# Editing an antibody against a Haemonchus galectin

The site considered here, on a galectin from Haemonchus, posed a problem of mixed chemistry. Acidic side chains lay among arginines and beside a tryptophan, so an antibody Fv had to accommodate both signs of charge as well as an aromatic surface. All structures and effects on binding were computed rather than measured.

Target sequence, possibly a single domain: MFGGATSSSVEAFNVTTPNEVIVPDFNNGRRLRVVVVPLTTGDRFEINLRTHSETAMHFNPRFDEDTVVFNSTSGGDWQNEERVQMPFHRERVYTIEFVGQYGKIQTLINGVIFHDFNERLPSHEIRAIAMDGAVHIHSVIYV

Starting Fv: VH: QVQLQESGPGLVEPSGTLSLTCAVSGGSISSDNLWTWVRQTPGTGLEWIGEIDYRGSTNYNPSLKSRVTISVDKSKNQFSLKLSSVIAADTAAYYCARANPGFDYRFYWGQGTLVTVSS VL: DIQMTQSPSSLSASVGDRVSITCRASQNIKIRLNWYQQKPGKAPKLLINAASILQSGVPSRVSGSGSGTDFTLTISSLQSEDFATYYCQQYNSLPYTFGQGTKVEIK

Predicted starting complex, target first:
Amino acid sequence: MFGGATSSSVEAFNVTTPNEVIVPDFNNGRRLRVVVVPLTTGDRFEINLRTHSETAMHFNPRFDEDTVVFNSTSGGDWQNEERVQMPFHRERVYTIEFVGQYGKIQTLINGVIFHDFNERLPSHEIRAIAMDGAVHIHSVIYV
Amino acid sequence: QVQLQESGPGLVEPSGTLSLTCAVSGGSISSDNLWTWVRQTPGTGLEWIGEIDYRGSTNYNPSLKSRVTISVDKSKNQFSLKLSSVIAADTAAYYCARANPGFDYRFYWGQGTLVTVSS
Amino acid sequence: DIQMTQSPSSLSASVGDRVSITCRASQNIKIRLNWYQQKPGKAPKLLINAASILQSGVPSRVSGSGSGTDFTLTISSLQSEDFATYYCQQYNSLPYTFGQGTKVEIK
């Protein structure tokens, strides 16, 4: 019965932070789904879609700035920020999805498009999702 | 690739001010990184001195806070360290570094420069 | 301040030996720990990030493990180029602090 999955799905629950979950092939129209609950304290949390050596997309809700910051690295250096108004309230459940498509990474929150981040690094080089900060990670699912 | 190069006087008289500059090339000081100073002595080993972000916000090691100033010059793509009222124990190799905030926190180190406090 | 205590302070080993260096934090730092290698006259070089993540270009004989307060750097088959001093560093809380170092000498 437990002869292993026949698909490339990834499923992790109650993920402690900081942590990293390995993600196979991101650019094939598949999606990363992260169910989160922002904590009552702490200023920020982050979800990073990572290549081997860089952050392809940094997703950084900042309660202390009432903003979500998107960014990437090049040679380890942070690049231009893209800022979007904070959608999160503390202690509420949110489903965040990251979808690679057509030269961009689309972020959805509870099924509604939140932001399109134009690729700066090839999405197909994304191999991991790193998570840290003032957040409870209920689940990470790669579908 | 980002490169970091320290410069400044290698010899400072006691009670004087140690002053170093770190030149950043291959990247921008205005990026959302933490521009950092660390020193190394045989007696205290590696010691984090402090950091500054692109907005000019600083954090300093409490052990040095009363004597240390870190600043950024965006026009020159540089950041600097001043340590006042130096004593012999401040003799060390001084490194500038770029630190990535968050999960990937780590130092990308400069070359290091020896500063001797001696009369 | 979080105190970082390394053991041993120094060790001597032969090529091919397995060596382990421990680092103990005075309080829980989760996995927010780096390991650096430093050779004489050079800046420290990052080997391991977040307790266990091997950096690009670091040989697979080097590994890191642990969480909470107790961490270990292991070199499974020591080579002559591994002669160096090794430091742990916590980044959980300001001020960030380093262990005192472990000098590995090759016999």

Residues were numbered sequentially along each chain, and those without a heavy-chain or light-chain label belong to the target.

## Heavy-chain G102M and D104F

In CDR-H3, heavy-chain G102 grazed E46 and D132, while heavy-chain D104 formed a salt bridge with R50. Changing them to methionine and phenylalanine was predicted to destabilize the complex. The variant could not be placed reliably, perhaps through crowding or loss of the ion pair.

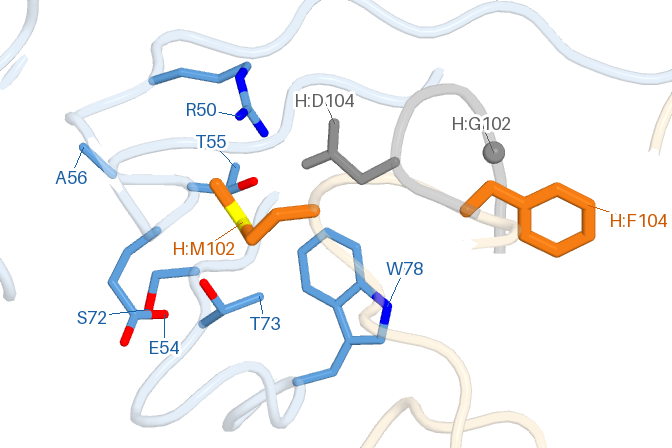
Heavy-chain G102M and D104F on the earlier pose near R50 and W78, with old side chains gray, new ones orange and target residues blue. In every panel, a dashed line is a polar contact in that particular model; the discussion ignores those that don't recur across predictions.

## Heavy-chain G27S and R106I

Heavy-chain G27, in CDR-H1, brushed D77, and heavy-chain R106, in CDR-H3, brushed S53. With serine and isoleucine there, the variant was a poorer predicted binder. Its position was uncertain, and such marginal contacts did not explain why.

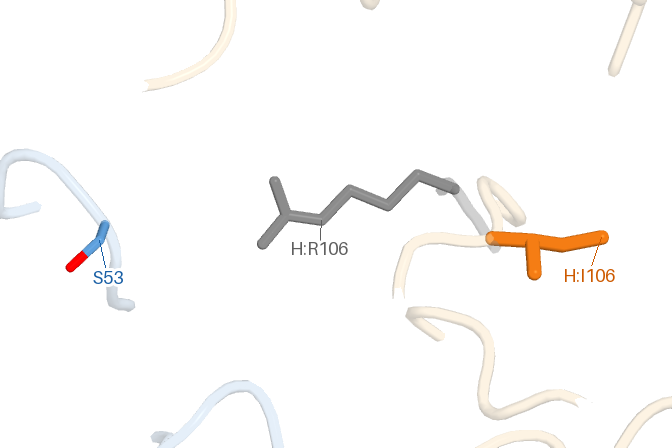
Heavy-chain R106I near S53, on the earlier pose.

## Light-chain R32G

Light-chain R32, in CDR-L1, rested against P18 and paired with D132. Glycine in its place gave a predicted loss. No dependable arrangement emerged, plausibly because both contacts required the missing side chain.

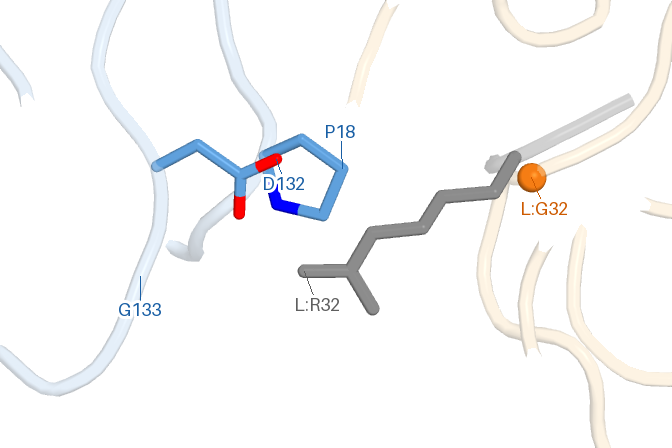
Light-chain R32G near P18 and D132, on the earlier pose.

## Light-chain R32N

The same arginine was next exchanged for asparagine, which was predicted to destabilize the complex. The binding mode was again unresolved. A short, neutral amide probably could not replace a long cation facing D132.

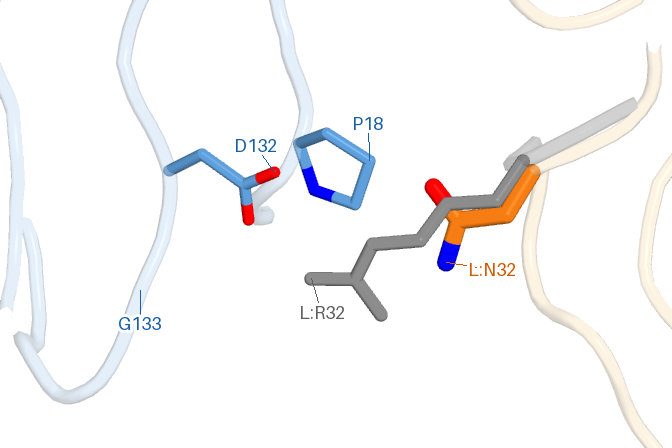
Light-chain R32N near P18 and D132, on the earlier pose.

## Heavy-chain Y54F and P101I

Heavy-chain Y54, in CDR-H2, lightly contacted E81 and R83, and heavy-chain P101, in CDR-H3, lay against W78. Phenylalanine and isoleucine made a poorer predicted binder, with no trustworthy geometry. Either the tyrosine hydroxyl or the rigid proline ring may have been missed.

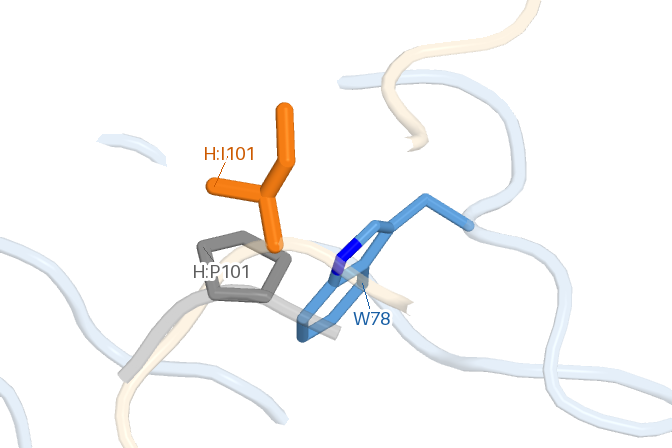
Heavy-chain P101I beside W78.

## Heavy-chain D32Y and D104Y, light-chain I53A

Heavy-chain D32, in CDR-H1, paired with R62 and met W78 through packing and a backbone hydrogen bond, but sat near the like-charged E81. It became tyrosine, as did heavy-chain D104, the partner of R50. Light-chain I53, skimming E20 from CDR-L2, became alanine. A predicted loss followed, without a settled placement. Trading two ion pairs for bulky rings was a possible cause.

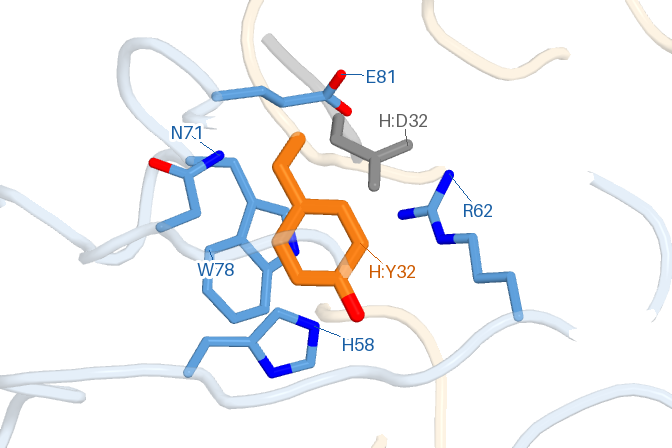
Heavy-chain D32Y near R62, W78 and E81, on the earlier pose.

## Heavy-chain D32S, light-chain I31R

Serine replaced heavy-chain D32 opposite R62, and arginine replaced light-chain I31, which leaned on P18 from CDR-L1. The pair was predicted to destabilize the complex and left its geometry uncertain. A charge may have suited the nonpolar proline poorly, although neither edit was isolated.

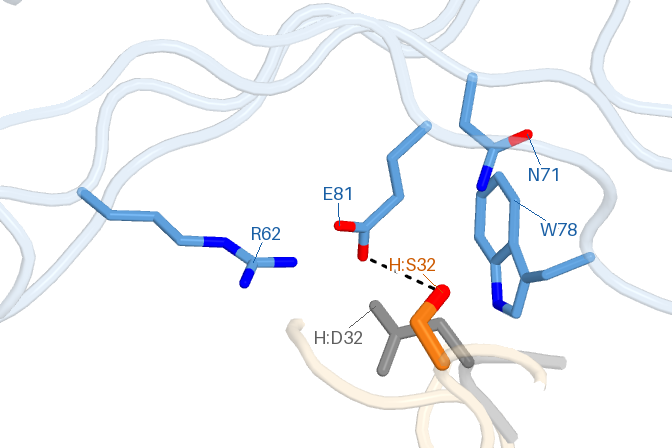
Heavy-chain D32S near R62, W78 and E81.

## Heavy-chain S31R and N33L, light-chain I53R

Heavy-chain S31 and N33, in CDR-H1, each hydrogen-bonded to D77 and touched W78. They became arginine and leucine, while light-chain I53, near E20, became arginine. This variant was a poorer predicted binder and could not be positioned with confidence. Small polar groups may have fitted the D77 loop better.

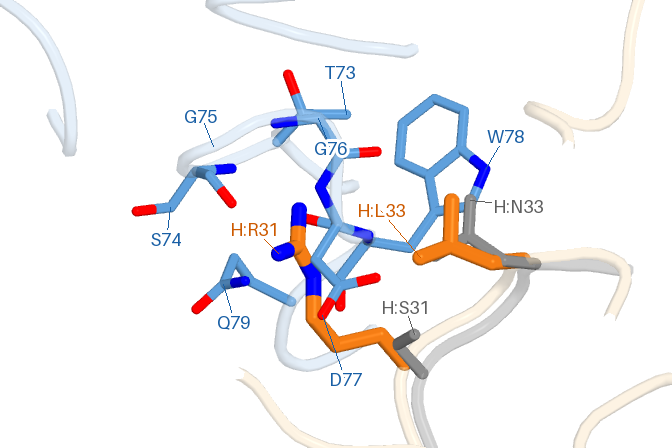
Heavy-chain S31R and N33L near D77 and W78, on the earlier pose.

## Heavy-chain N33D, F103L and D104R

Heavy-chain F103, in CDR-H3, nestled against P18, N19, A130 and D132. It became leucine, alongside aspartate at heavy-chain N33 and arginine at heavy-chain D104, the partners of D77 and R50. The result was a predicted loss with no reliable structure. Both new charges would have faced like charges, suggesting repulsion, and leucine offered less surface.

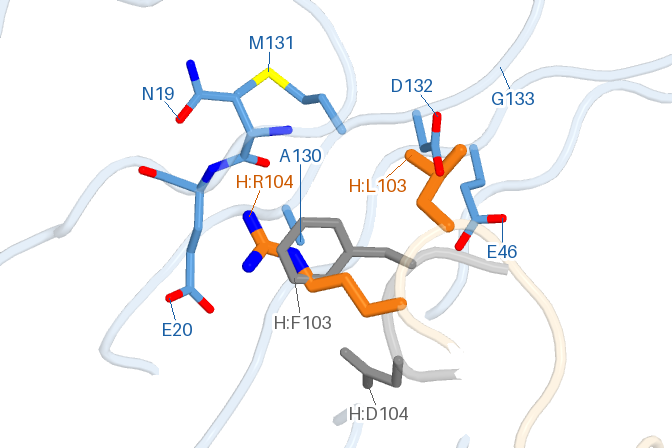
Heavy-chain F103L and D104R near N19, A130 and D132, on the earlier pose.

## Heavy-chain Y54E and D104N, light-chain S56A

These edits put glutamate at heavy-chain Y54 near E81, neutralized heavy-chain D104 opposite R50, and trimmed light-chain S56, which grazed H52 from CDR-L2. Together they were predicted to destabilize the complex. The fit remained undefined, possibly reflecting repulsion from E81 or the forfeited salt bridge.

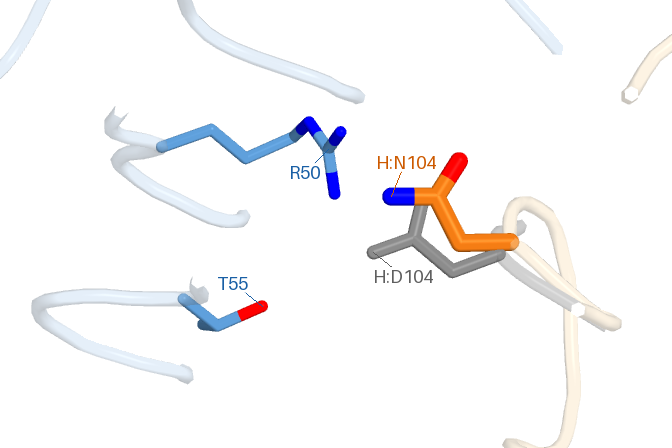
Heavy-chain D104N near R50, on the earlier pose.

## Heavy-chain G27M, N33D and G102D

Methionine replaced heavy-chain G27 at the fringe of D77. Aspartates replaced heavy-chain N33, bonded to D77, and heavy-chain G102, near E46 and D132. A poorer predicted binder resulted, its orientation unclear. Adding acids beside acids was probably unfavorable.

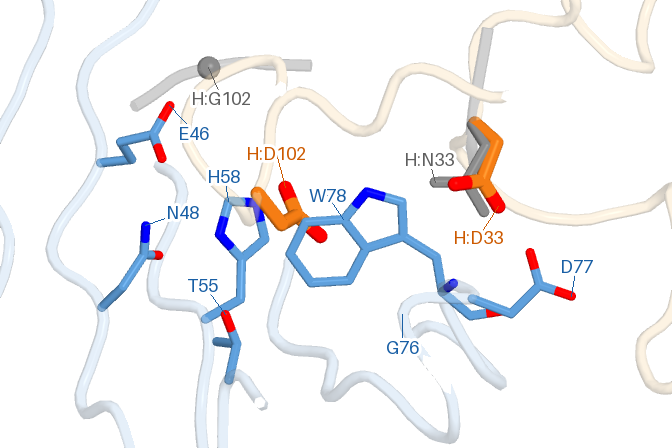
Heavy-chain N33D and G102D near D77 and E46, on the earlier pose.

## Heavy-chain S28P

Heavy-chain S28, in CDR-H1, hydrogen-bonded to D77 through its backbone. Proline there brought a predicted loss and no credible placement. Its ring restricts the backbone and may have distorted the loop.

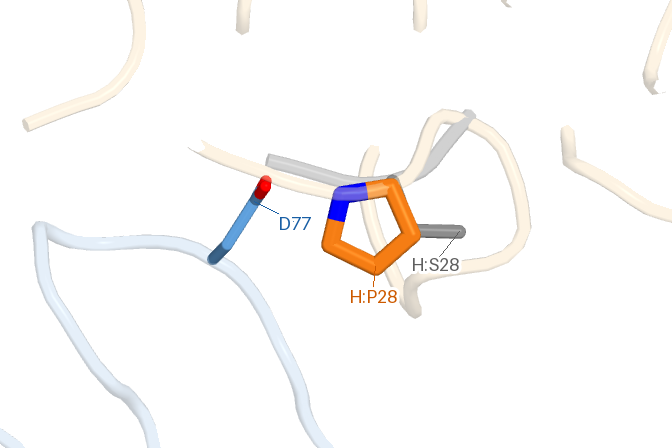
Heavy-chain S28P near D77, on the earlier pose.

## Heavy-chain S28R

Replacing the same serine with arginine was predicted to stabilize the complex, and this variant displaced the starting Fv as the best design so far. The arginine made no persistent target contact, so the bond to D77 appeared dispensable. Long-range attraction to nearby acids was conceivable, but the contacts did not explain the gain.

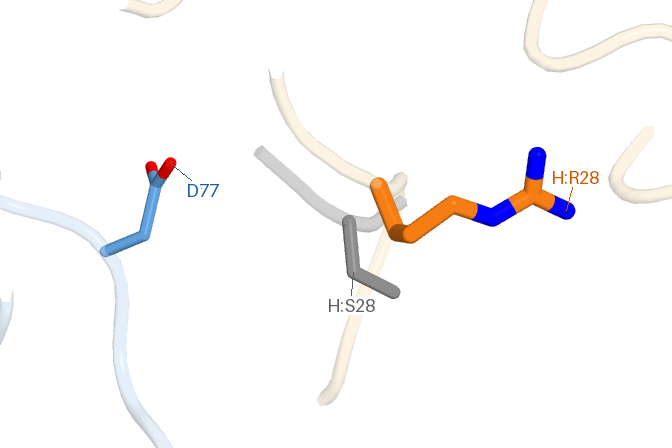
Heavy-chain S28R near D77.

## Heavy-chain R28S and D32G, light-chain K30N

Heavy-chain R28, which lacked a lasting partner, reverted to serine. Heavy-chain D32, still paired with R62 and close to W78 and E81, became glycine. Light-chain K30, lying against P18 from CDR-L1, became asparagine. The combination gave a large predicted gain and was carried forward.

The Fv shifted, and heavy-chain G32 formed a backbone-to-backbone hydrogen bond with Q79. Heavy-chain S28 remained unengaged, and light-chain N30 only skimmed P18. Heavy-chain Y54 now lay against E81 and hydrogen-bonded to it. Heavy-chain R55 escaped the like-charged R44, although heavy-chain D53 approached E65 and heavy-chain F103 left P18 and N19.

Glycine may have allowed a closer backbone approach than tyrosine or serine had, while also removing a charge near E81. None of the three edits could be credited alone.

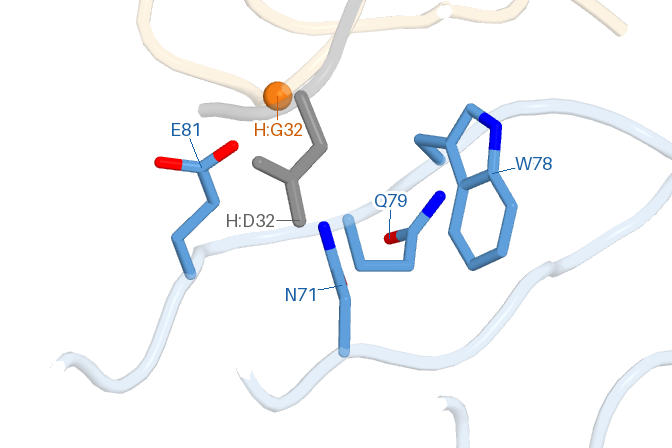
Heavy-chain D32G near W78, Q79 and E81, with the old binder laid onto the new pose.

## Heavy-chain R98Q and G102R, light-chain R32F

Heavy-chain R98, in CDR-H3, and light-chain R32 formed salt bridges with D77 and D132, respectively, while heavy-chain G102 grazed E46. Substituting glutamine and phenylalanine for the arginines, and arginine for the glycine, made a far poorer predicted binder than the best design so far. No reliable complex was obtained, plausibly because two ion pairs were removed and bulk was added to CDR-H3.

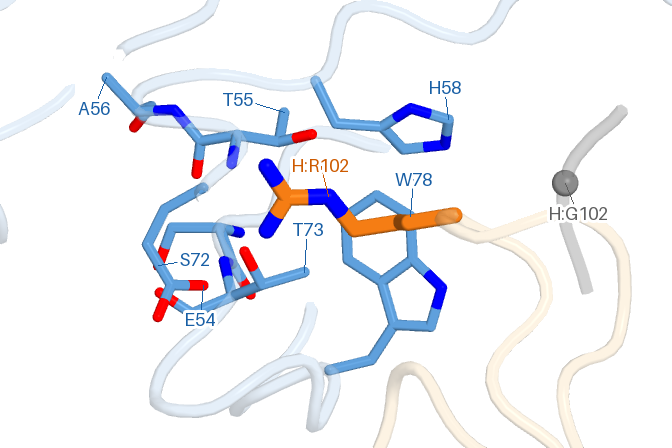
Heavy-chain G102R near H58 and W78, on the earlier pose.

## Heavy-chain N100S and Y105G

In CDR-H3, heavy-chain N100 rested against W78, whereas heavy-chain Y105 had no consistent target contact. Shortening them to serine and glycine was predicted to stabilize the complex greatly, and both edits were kept. The serine only brushed W78 and the glycine stayed unengaged, leaving the gain unexplained by their contacts. Smaller residues may have let the loop settle differently.

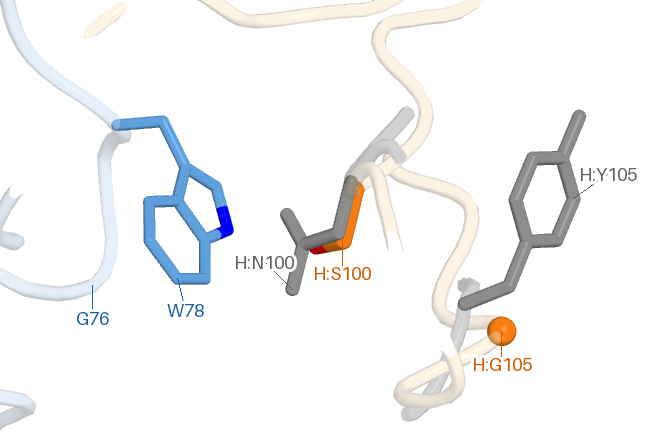
Heavy-chain N100S and Y105G near G76 and W78.

## The resulting design and what the site favored

The best design overall carried heavy-chain D32G, N100S and Y105G with light-chain K30N. It was a far better predicted binder than the start, with a confidently modelled interface.

Final Fv: VH: QVQLQESGPGLVEPSGTLSLTCAVSGGSISSGNLWTWVRQTPGTGLEWIGEIDYRGSTNYNPSLKSRVTISVDKSKNQFSLKLSSVIAADTAAYYCARASPGFDGRFYWGQGTLVTVSS VL: DIQMTQSPSSLSASVGDRVSITCRASQNINIRLNWYQQKPGKAPKLLINAASILQSGVPSRVSGSGSGTDFTLTISSLQSEDFATYYCQQYNSLPYTFGQGTKVEIK

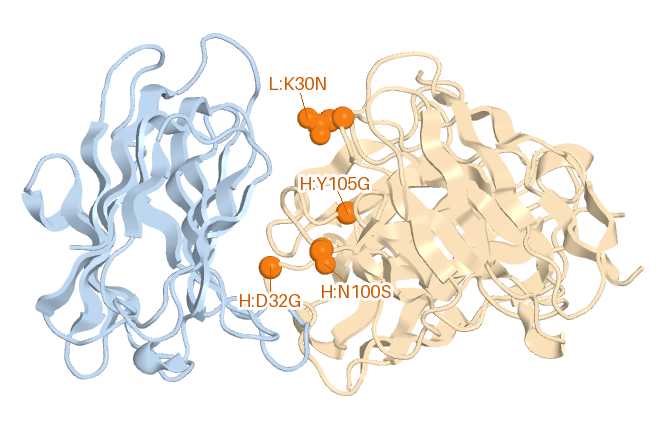
The final complex, with the target pale blue, the binder pale orange and side chains differing from the start as orange spheres.

The predictions favored arginines facing acids: heavy-chain R98 at D77, heavy-chain R55 at E65 and light-chain R32 at D132, although only the last was tested alone. The loop from D77 to Q79 suited small or polar partners, with heavy-chain N33 bonding to D77 and the W78 backbone, and heavy-chain G32 to the Q79 backbone.

Nonpolar contact came from heavy-chain P101 on W78, heavy-chain V2 on D77 and light-chain I31 on P18. The aromatic heavy-chain F103 lay against R44, F45, E46, D132 and G133, with a backbone hydrogen bond to E46, while heavy-chain Y54 hydrogen-bonded to E81 and R83.

The predictions weighed against neutralizing light-chain R32 or placing proline at heavy-chain 28. Less directly, they disfavored new acids near D77, E46 or E81, enlargement of heavy-chain G102, and replacement of heavy-chain D104, though its salt bridge with R50 was absent from the final model. Overall, they favored compact residues at heavy-chain 32, 100 and 105, with the arginine and aromatic contacts retained.